Biochemist: Which surface of the S1 motif domain of Vibrio vulnificus exoribonuclease 2 does this antibody Fv cover?

The target is: QTLFTGEIFDINRAGMRIRLLENGAAAFIPGSLIIDNKERIECNGDLGTVSIDKEVVYKLGDVLEVVLADVNQENRSLVAKPT

The starting Fv is: VH: EVQLQESGPSLVKPSQTLSLTCSVTGDSITSDYWSWIRKFPGNKLEYMGYISKKGLTYYHPSLKSRISITRDTSKNQYYLQLNSVTTEDTATYYCARYLLDYWGQGTSVTVSS VL: DIVLTQSPATLSVTPGDSVSLSCRASQSVFMTLHWYQQKSHESPRLLIKYIFFRVSGIPSRFSGSGSGTDFTLSINSVETEDFGMYFCQQEVLNDVTFGGGTKLEIK

Folding the sequences together gives this model.
């Protein structure tokens, strides 16, 4: 598994979008791939935050390590998940 | 290759507890999330809940008062218990991996007196 | 819950026809929209994940498109083995729901 570094540039109810620093590509991190139990997670687009059990764990501009989960070359779309 | 197989009774009486087992081969149940889904007569699918890599559970709100998902990692199995069943719980029950990319064959359960 | 409305409920076609199946969400599901096929007496089979990511082993005649609230599964030149039920599914966090299905049947 190749590690990438992503900077969060968008947060919505379904998860986060990151820019990969290594190549400039955008990837989507679904909320379901962020935490072991989705009931404990809140992705708040108005605040630009992701919280687990009411504690903010990610916010716009944060940098995190990810691996790619899915790649679509035709649409240049990527799905990633935190390590 | 991941394979899932449901087992349990095909007939359950109203007010009893429905208990099903999913046996998983080809992957450790601690490596992923594992789900239960059911399909009602008339082709309506309902997501029931999951058990996570760490054994934490999520349940659909409509079922939360009567559902339990547990596991036995030594047997590589996870379980569904649904309490106080009625005829409206008659369905085909499936176990499936988290991304719903691998499904068991399904087991038909009828709730009837 | 986020409601997924599939249309049409039934689509009757001849093998070789090209078809489009619609899934509309009551609110945005972003990229978290997936498509399944279920033939009689079989388990659902994942065809496409995250709108347009075809699963390995799925024929190239299947494709997905759309965004936000409006999604389409396209089948270019329907084969006889394609007849059956098709479901869309979304997973915005803790709100996992399925559409009501489209039955693809031989005319």
């Amino acid at each position: 598994q190749t590690l990438f570094t992503g900077e969060i540039f968008d947060i919505n109810r379904a998860g986060m979008r990151i820019r990969l620093l290594e190549n400039g590509a955008a990837a989507f991190i679904p909320g379901s791939l962020i935490i072991d139990n989705k009931e404990r997670i809140e992705c708040n687009g108005d605040l630009g935050t992701v919280s687990i059990d009411k504690e903010v764990v990610y916010k716009l501009g944060d940098v995190l390590e990810v691996v790619l989960a899915d790649v679509n070359q035709e649409n240049r779309s990527l799905v990633a998940k935190p390590t | 290759e991941v394979q899932l197989q449901e087992s349990g009774p095909s007939l359950v009486k109203p007010s009893q507890t429905l208990s099903l087992t999913c046996s998983v081969t080809g992957d450790s149940i601690t490596s992923d999330y594992w789900s239960w889904i059911r399909k009602f007569p008339g082709n309506k699918l309902e997501y029931m809940g999951y058990i996570s890599k760490k054994g934490l559970t999520y349940y659909h709100p409509s079922l939360k008062s009567r559902i339990s998902i547990t596991r036995d990692t030594s047997k590589n199995q996870y379980y569904l218990q649904l309490n106080s069943v009625t005829t409206e719980d008659t369905a085909t029950y499936y176990c499936a991996r988290y991304l719903l990319d691998y499904w068991g064959q399904g087991t038909s359960v009828t709730v009837s007196s | 819950d986020i409601v997924l409305t599939q249309s049409p409920a039934t689509l009757s076609v001849t093998p070789g026809d090209s078809v489009s199946l619609s899934c509309r969400a009551s609110q945005s599901v972003f990229m978290t929209l997936h498509w399944y096929q279920q033939k009689s007496h079989e388990s659902p089979r994942l065809l496409i994940k995250y709108i347009f990511f075809r699963v390995s082993g799925i024929p190239s005649r299947f494709s997905g498109s759309g965004s936000g609230t409006d999604f389409t599964l396209s089948i270019n030149s329907v084969e006889t083995e394609d007849f059956g039920m098709y479901f869309c599914q979304q997973e915005v966090l803790n709100d996992v729901t399925f559409g009501g299905g489209t039955k693809l049947e031989i005319k």

Structural biologist: It covers the Arg13 loop, a hydrophobic patch around Phe28, Pro30 and Val79, the strand carrying Asp70 to Asn72, and a polar stretch from Asp36 to Glu39. All structures and outcomes here are computed, not measured. Binder residues are marked HC or LC, for heavy or light chain, and unmarked ones are the target's. Numbering is sequential along each chain.

Biochemist: LC Phe53 lies against Asp70 to Asn72, Ser77 and Val79, and LC Glu91 pairs with Lys38. How do LC F53E and LC E91L alter recognition?

Structural biologist: Predicted recognition worsens sharply, with no reliable pose. Putting an acid beside Asp70 and removing a salt bridge could both hurt.

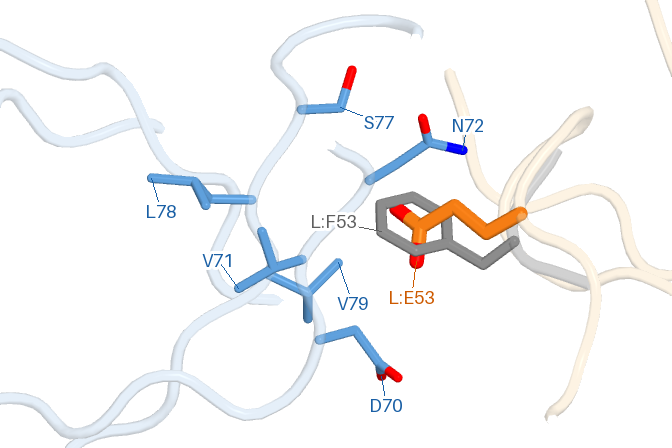
LC F53E overlaid on the parent pose near Asp70 and Val79, with the old side chain gray, the new orange and target residues blue. These views use one predicted model apiece and draw its polar contacts as dashes; the text counts only contacts that most of the models share.

Biochemist: Consider LC K49H with LC F53R, where both old residues touch Asp70, the lysine through a salt bridge. Does this raise, lower or preserve binding?

Structural biologist: It lowers predicted binding greatly, leaving the placement uncertain. Histidine probably weakens the charge pairing, and arginine may replace the ring poorly.

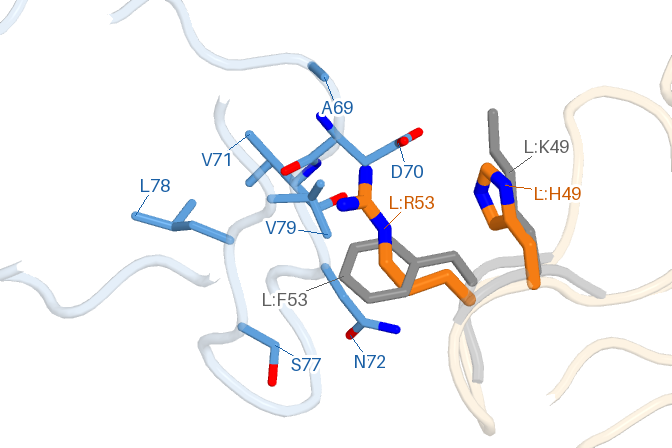
LC F53R and LC K49H on the parent pose, near Asp70 and Val79.

Biochemist: HC Leu56 touches Asn37, and LC Thr32 touches Phe28. Do HC L56F and LC T32L make a stronger partner?

Structural biologist: No, a much weaker one is predicted, without a dependable pose. Either larger side chain might crowd the interface.

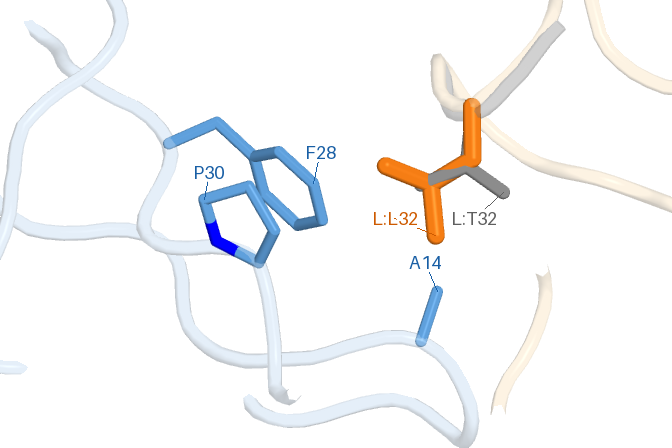
LC T32L beside Ala14, Phe28 and Pro30.

Biochemist: HC Tyr33 hydrogen-bonds to the Ile35 and Asp36 backbone, while LC Tyr50 rests on Pro30 and Val79. Is HC Y33F with LC Y50F an improvement?

Structural biologist: No, the prediction is a large step backward, with no settled arrangement. Only two hydroxyls disappear, suggesting that at least one matters.

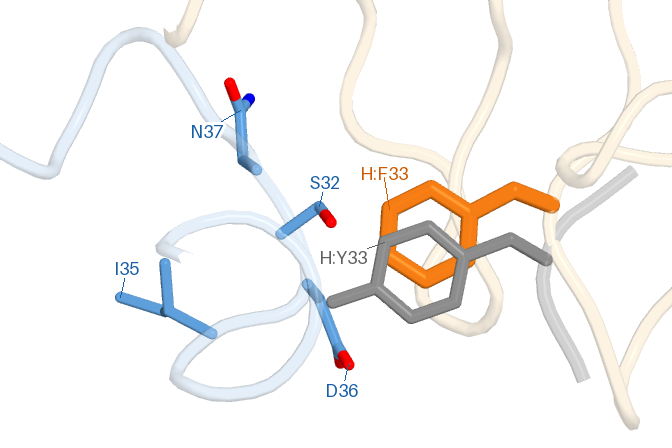
HC Y33F beside Ile35 and Asp36.

Biochemist: HC Tyr50 hydrogen-bonds to the Lys38 backbone, and LC Phe52 contacts Asn72 and Asn75. What do HC Y50S and LC F52Y do to recognition?

Structural biologist: Modelled recognition becomes far worse, and the pose is doubtful. Serine may fall short of Lys38, though either edit could be responsible.

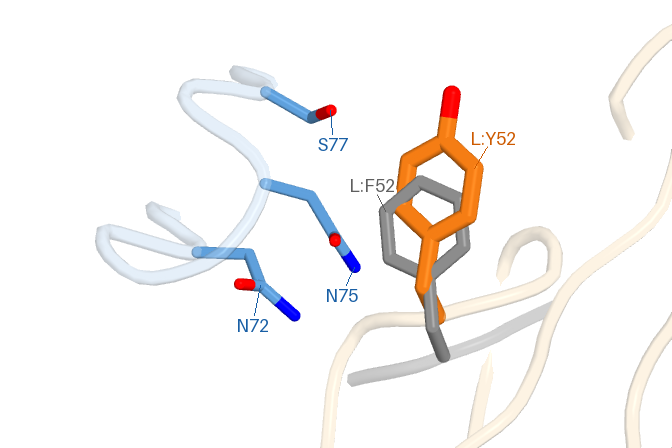
LC F52Y beside Asn72 and Asn75.

Biochemist: Take LC F30L with LC V92E, where both old residues lie against Arg13 and Ala14. Does binding rise, fall or hold?

Structural biologist: Computed binding falls steeply, and no convincing pose emerges. Leucine may cover less of the loop, and glutamate may be costly to bury.

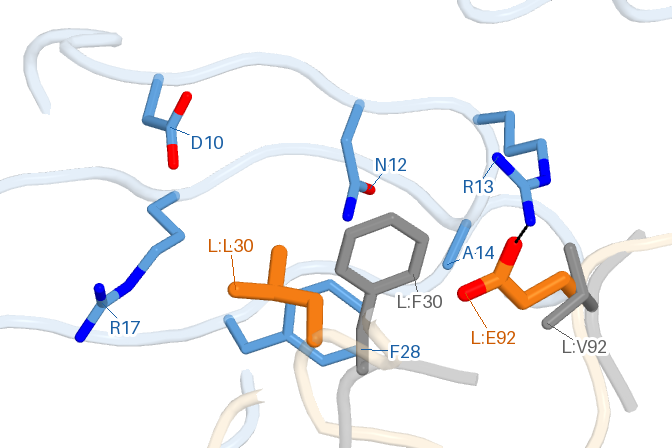
LC F30L and LC V92E around Asn12, Arg13 and Ala14.

Biochemist: LC Leu93 contacts Arg13, Gly31 and Lys38, and LC Asn94 touches Lys38 and Glu39. Do LC L93G and LC N94D give the target a stronger partner?

Structural biologist: Yes, a stronger one is predicted, and this mutant becomes the parent sequence. LC Asp94 forms a salt bridge with Arg40, LC Gly93 only grazes Arg13, and HC Tyr33 trades its backbone hydrogen bond at Ile35 for one at Lys38. Glycine's flexibility may help the acid reach Arg40, but their effects aren't separated.

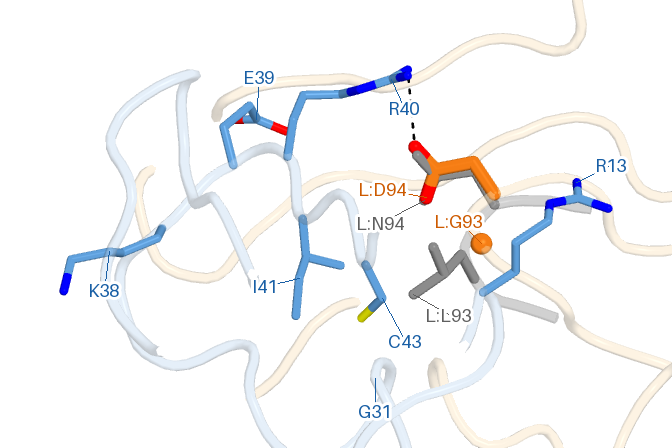
LC L93G and LC N94D near Arg13, Lys38 and Arg40.

Biochemist: LC Tyr50 and LC Phe53 both meet Val79. Does LC Y50L with LC F53M improve on the parent sequence?

Structural biologist: No, it's a major predicted setback, with no trustworthy pose. Both replacements are hydrophobic, so this patch may need flat rings in particular.

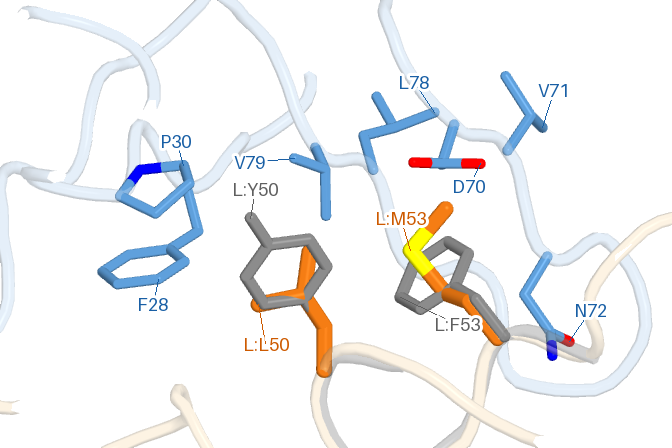
LC F53M and LC Y50L on the parent pose, near Pro30 and Val79.

Biochemist: How does recognition respond to LC T32W and LC F53S, at the contacts with Phe28 and the Asp70 strand respectively?

Structural biologist: It worsens greatly in the prediction, and the contacts are unresolved. Tryptophan may be too bulky, and serine too small to cover the strand.

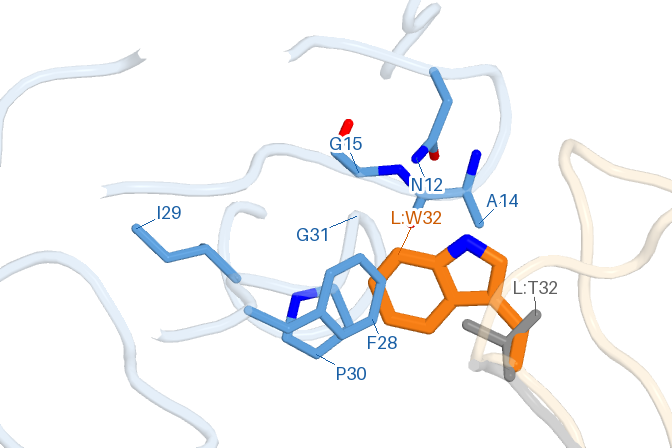
LC T32W on the parent pose, near Ala14 and Phe28.

Biochemist: HC Tyr50 now hydrogen-bonds to the Glu39 backbone, while LC Arg54 makes no consistent contact. Do HC Y50L and LC R54G raise, lower or preserve binding?

Structural biologist: They lower expected binding. Neither new residue holds the target, and HC Leu56 loses Glu39. The missing hydrogen bond is a plausible cause, although glycine could also loosen its loop.

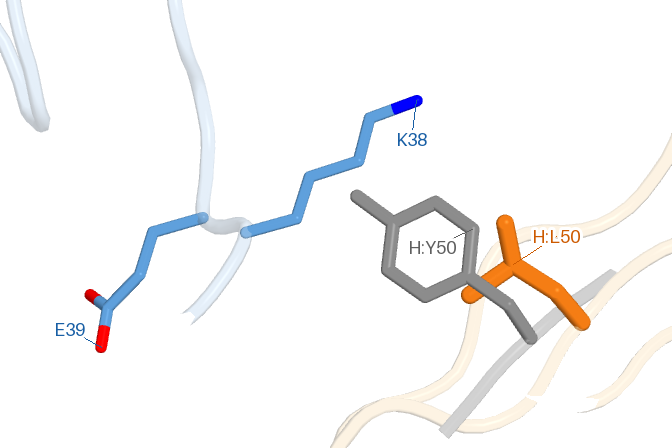
HC Y50L beside Lys38 and Glu39.

Biochemist: HC Leu56 leans on Glu39, and LC Phe52 on Asn72 and Asn75. Would HC L56T and LC F52N make a stronger partner?

Structural biologist: Yes, according to the prediction, and both edits carry forward. HC Thr56 hydrogen-bonds to Glu39, while LC Asn52 keeps the backbone bond to Asn72 and adds another through its side chain. Polar groups probably suit these polar neighbours better.

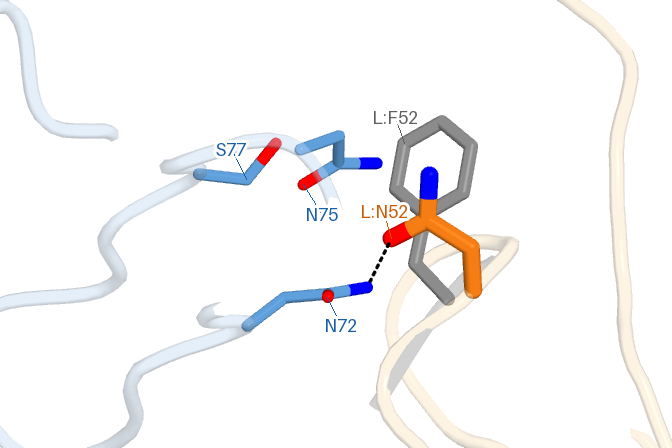
LC F52N beside Asn72, Asn75 and Ser77.

Biochemist: LC Gln27 hydrogen-bonds to Arg13, and LC Phe53 still covers the Asp70 strand. Is LC Q27L with LC F53L an improvement?

Structural biologist: No, it's a predicted step backward. LC Leu27 merely brushes Arg13, and LC Leu53 misses Val71 and Leu78, which the ring reaches. Both losses may contribute.

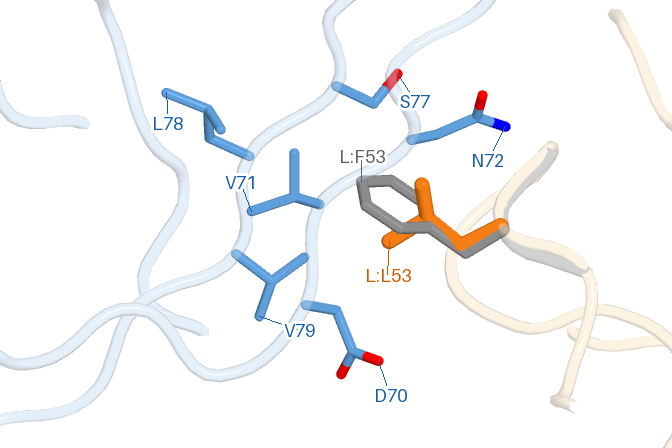
LC F53L near Val71, Leu78 and Val79.

Biochemist: HC Thr56 bonds to Glu39, and LC Thr32 sits against Ala14 and Phe28. How do HC T56L and LC T32D affect recognition?

Structural biologist: Computed recognition deteriorates badly, with no clear pose. Earlier designs tolerate that leucine, so I suspect the charge beside Phe28, though a hydrogen-bonding group goes too.

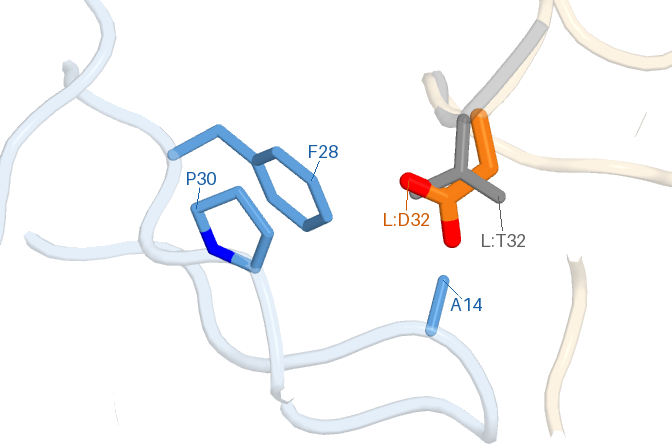
LC T32D beside Ala14 and Phe28.

Biochemist: Consider HC T56Y and LC F53W, at the contacts with Glu39 and the Asp70 strand. Is binding raised, lowered or preserved?

Structural biologist: Predicted binding is much lower, and the placement is unreliable. Either enlarged side chain may overfill its site.

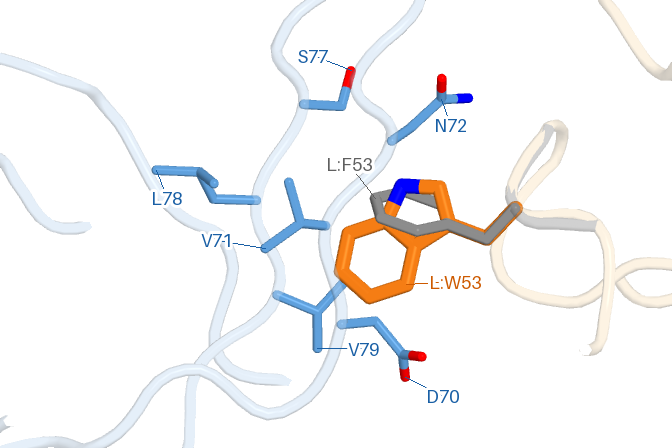
LC F53W on the parent pose, near Asp70 and Val79.

Biochemist: HC Lys53 forms a salt bridge with Asp36, and HC Leu99 touches Leu33. Do HC K53Y and HC L99S yield a stronger partner?

Structural biologist: No, a far weaker one is expected, without a credible pose. Giving up both a charge pair and a hydrophobic contact probably costs too much.

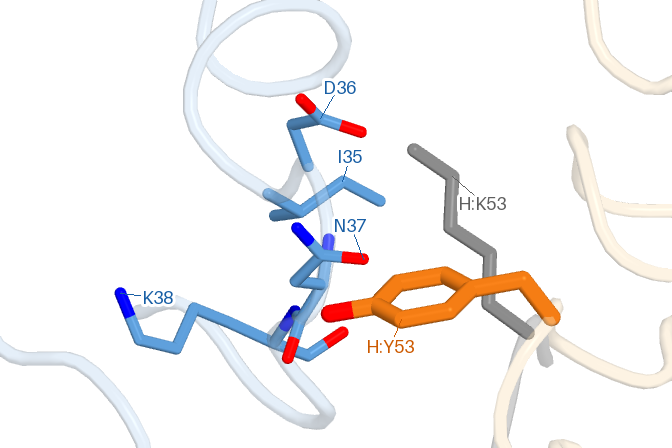
HC K53Y on the parent pose, near Asp36 and Asn37.

Biochemist: LC Val29 scarcely reaches Ala14, and LC Val92 rests on Arg13 and Ala14. Is the LC V29I, LC V92A mutant better than the parent sequence?

Structural biologist: Yes, it's a predicted improvement, and both edits stay. LC Ile29 grazes Asn12 and Ala14, and LC Ala92 keeps the same partners, so local contacts don't explain the gain. The interface may shift, since HC Tyr33 gains a hydrogen bond to Glu39.

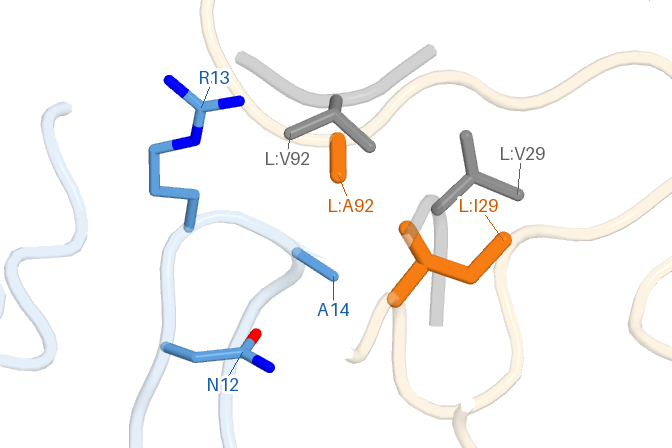
LC V92A and LC V29I near Asn12, Arg13 and Ala14.

Biochemist: Which design comes out best overall?

Structural biologist: That mutant, which carries HC L56T and LC V29I, F52N, V92A, L93G and N94D. It is predicted to bind far better than the start, with a confidently modelled interface.

Its sequence is: VH: EVQLQESGPSLVKPSQTLSLTCSVTGDSITSDYWSWIRKFPGNKLEYMGYISKKGTTYYHPSLKSRISITRDTSKNQYYLQLNSVTTEDTATYYCARYLLDYWGQGTSVTVSS VL: DIVLTQSPATLSVTPGDSVSLSCRASQSIFMTLHWYQQKSHESPRLLIKYINFRVSGIPSRFSGSGSGTDFTLSINSVETEDFGMYFCQQEAGDDVTFGGGTKLEIK

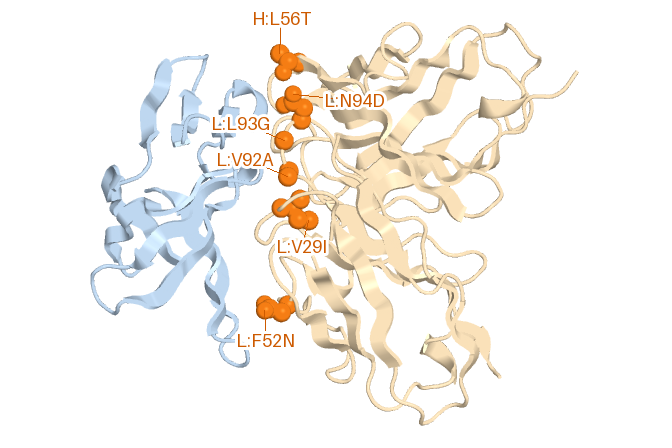
The final complex, with the target pale blue, the binder pale orange and side chains that differ from the start as orange spheres.

Biochemist: So what does this target want from a binder?

Structural biologist: The edits all come in pairs, so individual preferences are inferences. The predictions favor aromatic rings across the Phe28 and Val79 surface, supplied by LC Phe30, LC Tyr50 and LC Phe53. Every mutant replacing LC Phe53 fares worse, the one with leucine least so. The polar stretch suits HC Tyr33 and HC Tyr50 at Lys38, a positive HC Lys53 at Asp36, and a small hydrogen-bonding HC Thr56 at Glu39. LC Asn52 similarly suits Asn72.

Beside Arg13, small LC Ala92 and LC Gly93 are favored, accompanied by LC Asp94, although its salt bridge is absent from the final model. The predictions argue against bulk or negative charge at LC 32, large rings at HC 56, an acid at LC 92, and stripping the interface tyrosines of their hydroxyls.